The target was a DUF1829 domain-containing protein from Staphylococcus.

Target sequence: ALHDFVLAISDISNLSILKKENIKSLFKDEVIQYFLRNRNIYPNIFPEFKVEGKSKLTHSFEAVFPDKTTEYVKTIKHLNTNSAKNALFDWDDVEEYRSKTYDSNARLNIITINSDDTSESVLTMLSQYNVDILSFDNKKQLEKNSAIYRSLGA

Starting binder sequence: MKRIILVARKKEDGKEVYYVISEDEGEPTLRRASPDDPELKEFLKENPDATVDNPALFLRVYFYLRMGISLEEAKRIVEERRRR

This is the structural model for those sequences.
Amino acid sequence: ALHDFVLAISDISNLSILKKENIKSLFKDEVIQYFLRNRNIYPNIFPEFKVEGKSKLTHSFEAVFPDKTTEYVKTIKHLNTNSAKNALFDWDDVEEYRSKTYDSNARLNIITINSDDTSESVLTMLSQYNVDILSFDNKKQLEKNSAIYRSLGA
Amino acid sequence: MKRIILVARKKEDGKEVYYVISEDEGEPTLRRASPDDPELKEFLKENPDATVDNPALFLRVYFYLRMGISLEEAKRIVEERRRR
Repeated sequence: ALHDFVLAISDISNLSILKKENIKSLFKDEVIQYFLRNRNIYPNIFPEFKVEGKSKLTHSFEAVFPDKTTEYVKTIKHLNTNSAKNALFDWDDVEEYRSKTYDSNARLNIITINSDDTSESVLTMLSQYNVDILSFDNKKQLEKNSAIYRSLGA
Repeated sequence: MKRIILVARKKEDGKEVYYVISEDEGEPTLRRASPDDPELKEFLKENPDATVDNPALFLRVYFYLRMGISLEEAKRIVEERRRR
């Protein structure tokens, strides 16, 4: 009986290690798990939403918060010029959905691991398109001062 | 397989435009659909009440449906929040 108990604990530990390593390989999964573990703050999160754009390409948004305003989320661990341009293309490609009538208040939020590592020119470019940039390492910003937080209805 | 869950209809430049959310094993995709799309026509025939009249509310209604709220209640909640 005691040996069986010890073996069972060991097997559970091994499974946890394997799952943990798989989760570490994807920044987007870590961000989504943070939101899901904090449903007291983010009760209306909808993870994984796809939108077919006018280009007929399908774009994935890692989360949508559909409260007072509709806040779309893309996760980009290391935000640079190319990844910012790609995010803007995706956002523009779905413009018909957000600008013409059916959700004029929709906004894009890019969650990066640390926005201090993002050049000022990239930050300025994204702000001109009304795209917010949030640091995942700054949970106070996410929880109190983000567009996502301000969109939450009570 | 993939199936339509909710539809929004809007008139743009004199033409009917449809927006469709479909789910494939729980994964939703939003797309624009032709009025001639046979899958859309069949869905509307079977589900005359599943059209959101105000397309600006479409995504919010859908997300409430995913949380288990009825379509009628989801539409009511979204309209009440819009006024405030």

All structures and binding effects described here were computed, and would need confirmation by experiment.

The A56L/R66H mutant, modelled with the target, was seemingly a far weaker binder than the starting design, which remained the template, the best design so far. In the binder's second helix, A56 had formed a backbone hydrogen bond with target Y102, and R66 had rested against target F46. The mutant could not be placed reliably. Leucine may have crowded a close backbone approach, although the histidine could equally have been responsible.

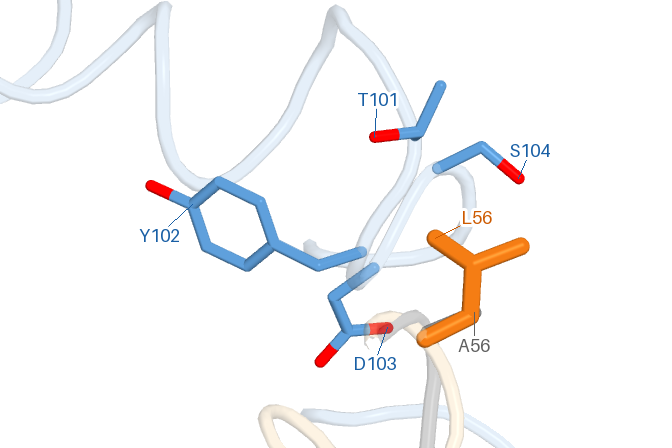
A56L laid onto the template's pose near target T101, Y102, D103 and S104, with the old side chain in gray, the new one in orange and target residues in blue. These views use one predicted model apiece and draw its polar contacts as dashes; the text counts only contacts that most of the models share.

In predicted binding, Y19L/P28G made the binder superior to the template, and both mutations were carried forward. Leucine at binder position 19 preserved the packing against target Y97 and Y102. In the binder's third strand, G28 gave up the proline's contacts with target F46 and F49 but kept the backbone hydrogen bond to target K50. Binder E12 also ceased to lie near the like-charged target E96. Reduced repulsion or easier strand pairing may have contributed, but the mutations were not tested separately.

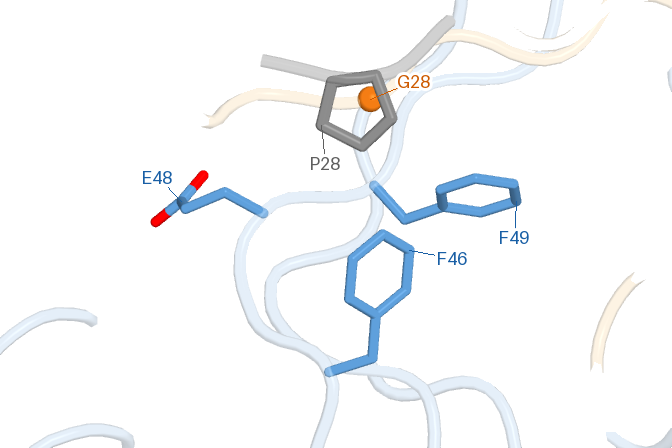
P28G beside target F46, E48 and F49.

The A56S/F58L/R81Y mutant looked, in the prediction, like a large step backward and was discarded. In the template, A56 had only grazed target T101 and Y102, while F58 in the second helix and R81 in the third had no consistent partner. These sparse contacts did not explain why no dependable complex emerged.

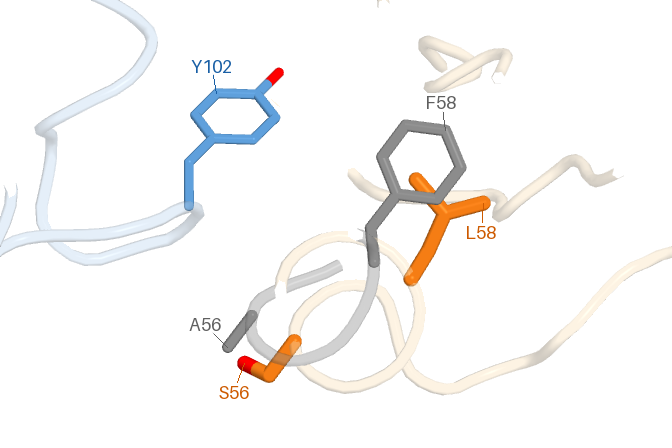
A56S and F58L superimposed on the template's pose, with target Y102.

Were E27S/Y62K/F63I adopted, the target would be expected to be held much more weakly, so the template was retained. Binder E27, in the third strand, had formed a salt bridge with target K50, while Y62 had lain against target F46 and F49, and F63 against target P66. The mutant's position on the target was uncertain. Introducing a charged lysine beside aromatic rings was a plausible cause, though not an isolated one.

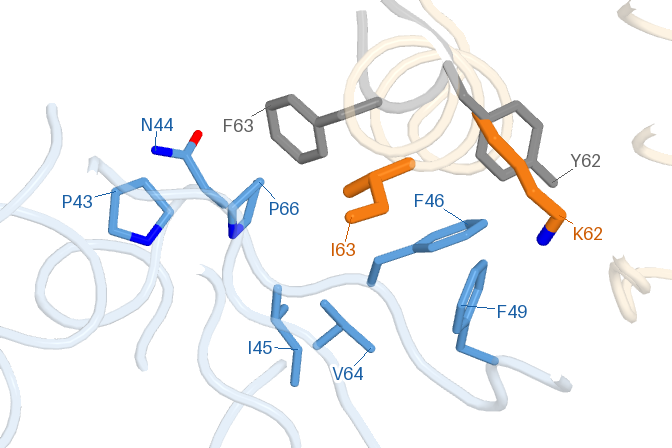
F63I and Y62K among target residues including N44, F46, F49, V64 and P66.

When the binder was modified through L30K/R31L, its computed affinity fell sharply, and neither mutation was kept. L30, in the third strand, had contacted target F49, V51 and Y97 while its backbone paired with target K50 and E52. Lysine instead formed a salt bridge with E52, and binder position 31 moved from that glutamate to target Y97 and T101. The binder shifted, its T29 replacing G28 as the backbone partner of target K50. The strand may have slipped to keep a leucine facing the nonpolar surface.

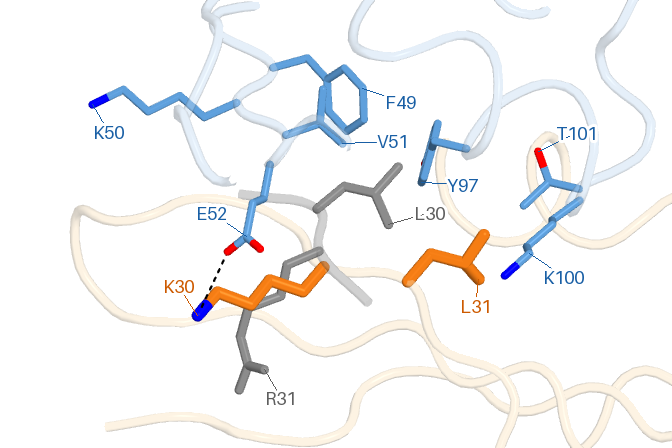
L30K and R31L with target F49 to E52, Y97, K100 and T101.

For E27I, the model expected binding to rise, and this mutant became the template. The glutamate had paired with target K50 but had also sat close to the negatively charged target E48. Isoleucine packed against both, and binder A56 regained closer contact with target T101 and Y102. The salt bridge was apparently worth less than nonpolar packing free of the neighbouring repulsion.

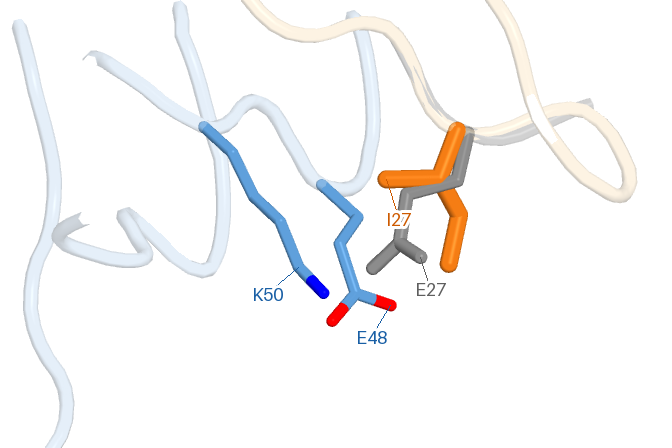
E27I alongside target E48 and K50.

Modelled in complex with the target, K10N/R31M appeared to be a much weaker binder and was set aside. K10, in the binder's first strand, had packed against and hydrogen-bonded to target Y102, and R31 had leaned on target E52. No trustworthy arrangement was obtained for the mutant. The shorter asparagine may have failed to reach Y102, but its effect could not be separated from that of the methionine.

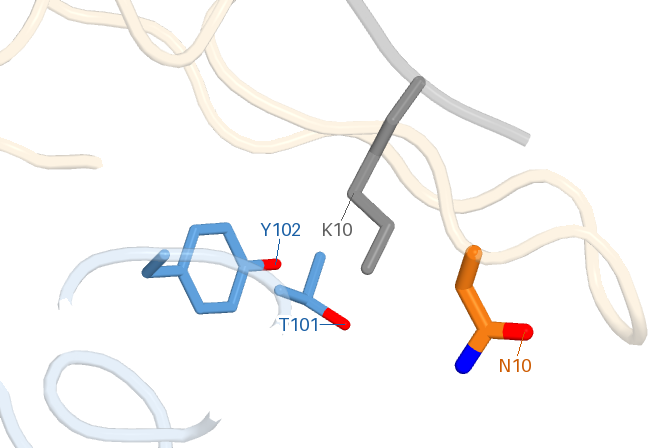
K10N overlaid on the template's pose, next to target T101 and Y102.

As a predicted binder, G28L/F63A was far inferior to the template, which stayed in place. Binder G28 had paired with the backbone of target K50, and F63 had covered a hydrophobic patch formed by target F46, F49, V64 and P66. The mutant had no well-defined binding mode. Added bulk on the pairing strand, loss of the ring in this background, or both could have accounted for this.

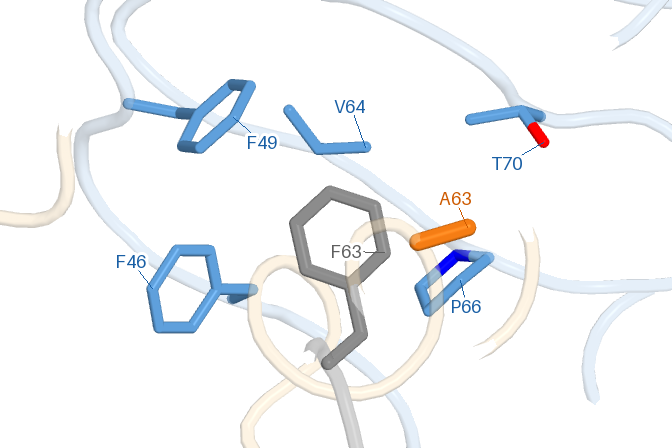
F63A placed in the template's pose, facing target F46, F49, V64, P66 and T70.

The R32E/M67K mutant looked essentially neutral in the calculations and was not taken forward. Reversing the charge at binder position 32, in the third strand, exchanged a salt bridge with target E96 for one with target K100. In the second helix, M67 had rested on target N44, whereas lysine hydrogen-bonded to it and touched target F46. Binder I21 and R66 gained contacts, but L19 and P55 lost their packing against the target's tyrosines, so gains and losses may have cancelled.

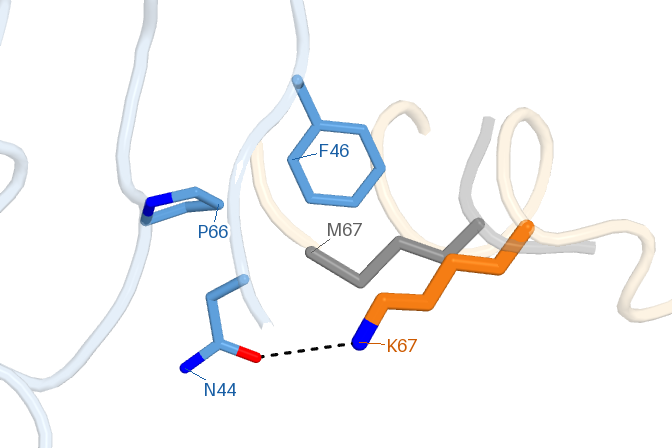
M67K near target N44, F46 and P66.

With R31E adopted, the target would be held about equally tightly according to the model, and the template was left unchanged. Glutamate lay against target E52 as arginine had, suggesting that charge mattered little at this strand position. Binder R32 gained hydrogen bonds to target E52 and Y97, while some contacts with target T101 and Y102 disappeared.

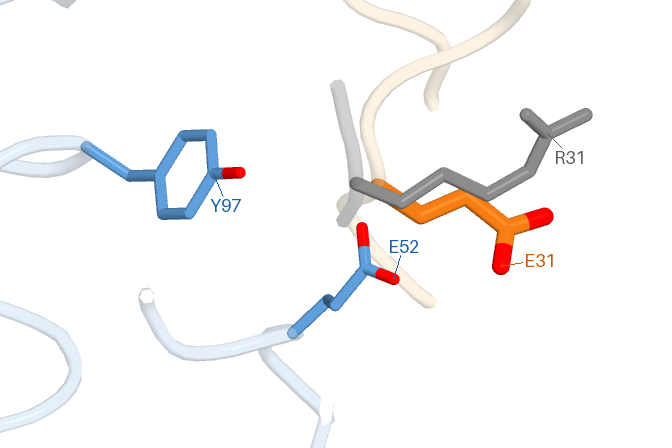
R31E with target E52 and Y97.

Modification through F63I left the predicted affinity steady, and the template kept its phenylalanine. Isoleucine still reached target F46 and P66 but no longer F49 or V64, and binder M67 lost touch with target N44. The aromatic ring thus seemed dispensable, which pointed towards the other mutations as the source of the loss in E27S/Y62K/F63I.

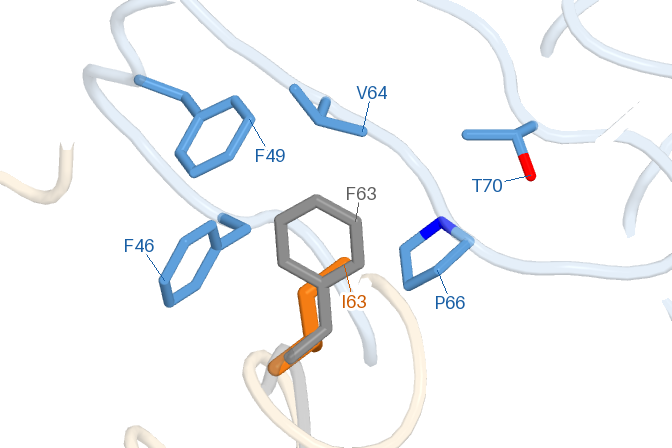
F63I opposite target F46, F49, V64, P66 and T70.

For G28D/R32N/Y62F, binding was expected to fall steeply, and the mutant was dropped. No reliable complex was available to compare with the template, in which G28 paired with target K50, R32 formed a salt bridge with target E96, and Y62 contacted target F49. Aspartate brought a charged side chain to the pairing strand, asparagine could not sustain the salt bridge, and phenylalanine lacked the hydroxyl. Any of these might have mattered.

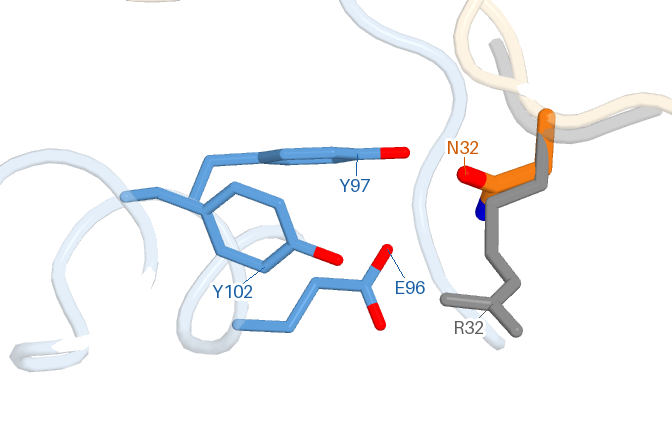
R32N mapped onto the template's pose, with target E96, Y97 and Y102.

The S34T/M67K/R81Y mutant was seemingly a stronger binder in the modelled complex and replaced the template. Binder position 34, in a loop, made no lasting contact with either side chain, and position 81 only brushed target A154 before and after. K67 kept the methionine's packing against target N44 and added a hydrogen bond, while binder R32 settled against target E96 and Y97. Lysine offered the most direct explanation, since its amine suited the polar asparagine, but it was never tested alone and had brought no net gain alongside R32E.

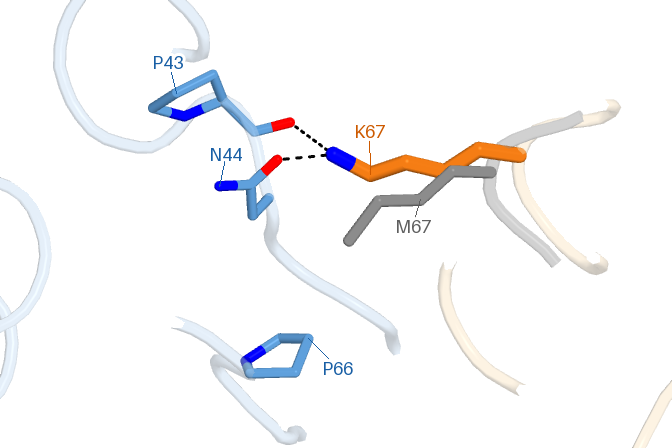
M67K beside target P43, N44 and P66.

In terms of computed binding, R60L/F63A was superior to the template and succeeded it. Binder R60, in the second helix, had hydrogen-bonded to the backbone of target P66 and D67, whereas leucine packed against target N44 and P66. A63 lost target V64 but retained F46 and P66 and gained N44, and binder F58 came into contact with target Y102. The small alanine and nonpolar leucine may together have let the helix seat more favourably. The earlier loss with G28L/F63A therefore probably reflected G28L or the different background.

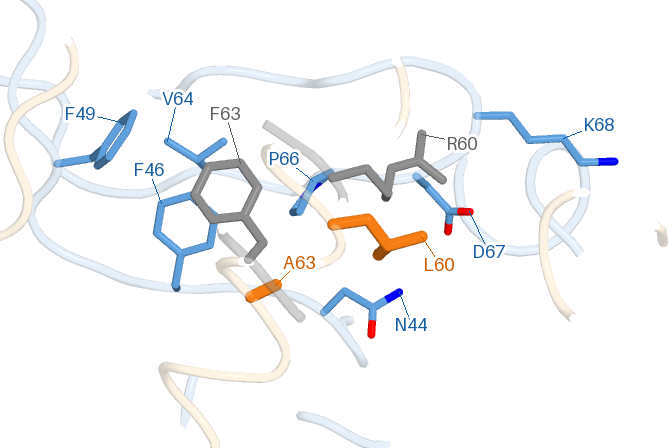
F63A and R60L among target N44, F46, F49, V64 and P66 to K68.

By prediction, L30V/Y62H looked like a substantial setback, and it was not retained. Binder L30 had nestled against target F49, V51 and Y97, and Y62 against target F46 and F49. The mutant could not be positioned with any certainty. A shorter valine and a more polar histidine presumably covered this hydrophobic surface less well, although their separate effects were unknown.

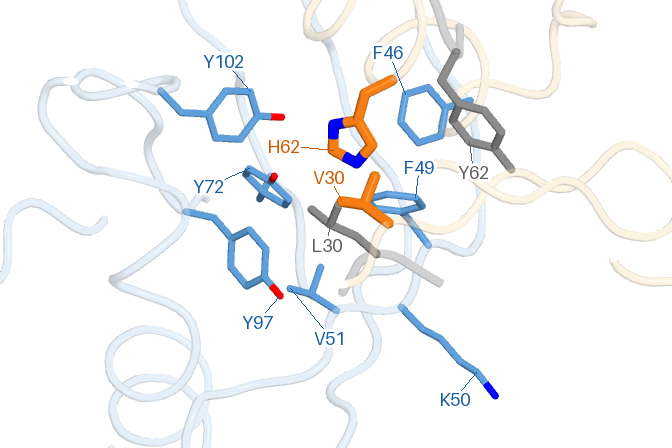
L30V and Y62H laid onto the template's pose, with target residues including F46, F49, V51 and Y97.

Had I21V/L59H/Y62F been adopted, the predicted hold on the target would have been far weaker, so the template stood. Binder I21, in the second strand, and L59 and Y62, in the second helix, had all converged on target F49. The mutant yielded no convincing placement, perhaps because the enclosure of that ring became looser and more polar. Y62F had also appeared in an earlier unfavourable mutant, so even this conservative change could not be assumed harmless.

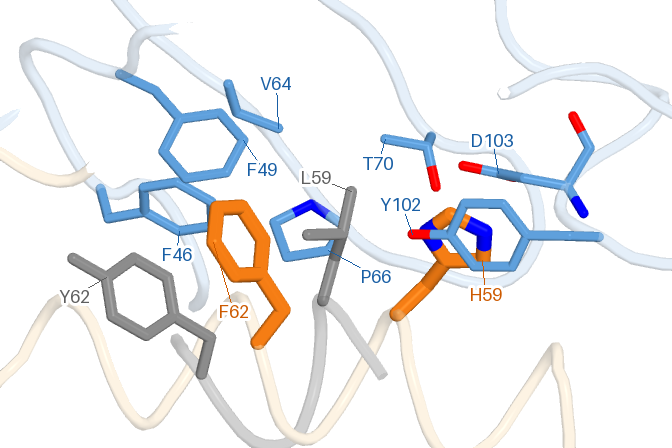
L59H and Y62F superimposed on the template's pose, with target residues including F46, F49, P66 and Y102.

When the binder was altered through I27L/L57V, its modelled affinity held roughly level, and the mutations were not kept. Binder I27 had contacted target K50, whereas leucine lay against target E48, apparently an even exchange. Position 57, in the binder's second helix, had no persistent contact with either side chain.

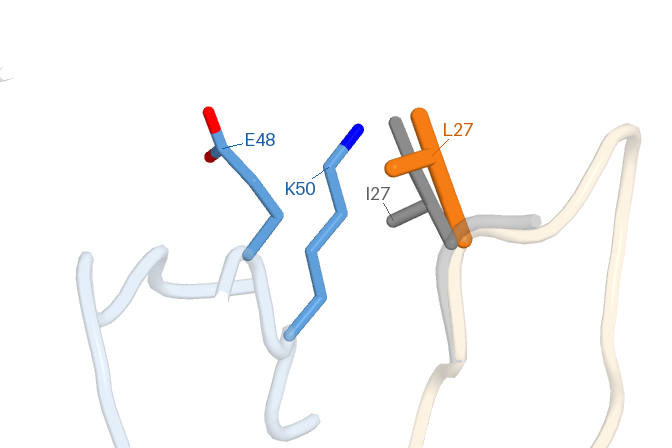
I27L with target E48 and K50.

The best design overall was therefore the one obtained with R60L/F63A. It carried Y19L/E27I/P28G/S34T/R60L/F63A/M67K/R81Y, had a confidently modelled interface, and was predicted to bind far better than the starting design.

Final binder sequence: MKRIILVARKKEDGKEVYLVISEDEGIGTLRRATPDDPELKEFLKENPDATVDNPALFLLVYAYLRKGISLEEAKRIVEEYRRR

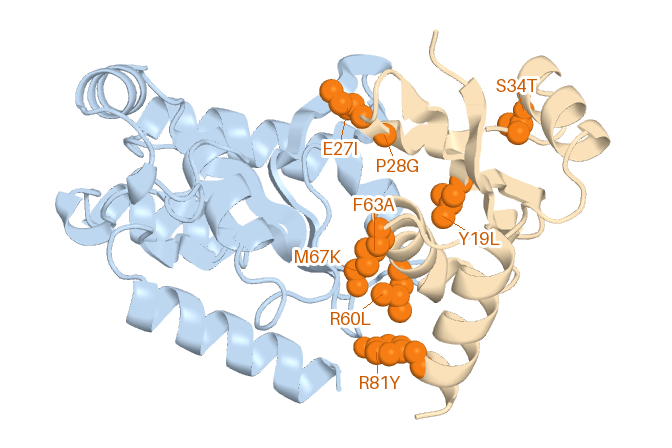
The final complex, with the target in pale blue, the binder in pale orange and the side chains that differ from the start as orange spheres.

Taken together, the predictions favoured a binder whose third strand paired, through the backbone of G28 and L30, with target K50 and E52, and whose I21, L30, L59 and Y62 enclosed target F49 in hydrophobic side chains. Along that strand they favoured isoleucine or leucine at 27, glycine at 28 and leucine at 30. Position 31 accepted either charge, and arginine at 32 met target E96. Binder K10, L19 and F58 covered target Y102. On the helix facing target N44, F46 and P66, the preferred combination was leucine at 60, a small alanine at 63, arginine at 66 and a hydrogen-bonding lysine at 67.

The predictions disfavoured charged, more polar or shorter replacements around target F49, and every mutant that altered binder K10, L30, A56, L59, Y62 or R66, or replaced G28, fared far worse. Because those mutations always came in combination, they marked positions to treat cautiously rather than individually established requirements.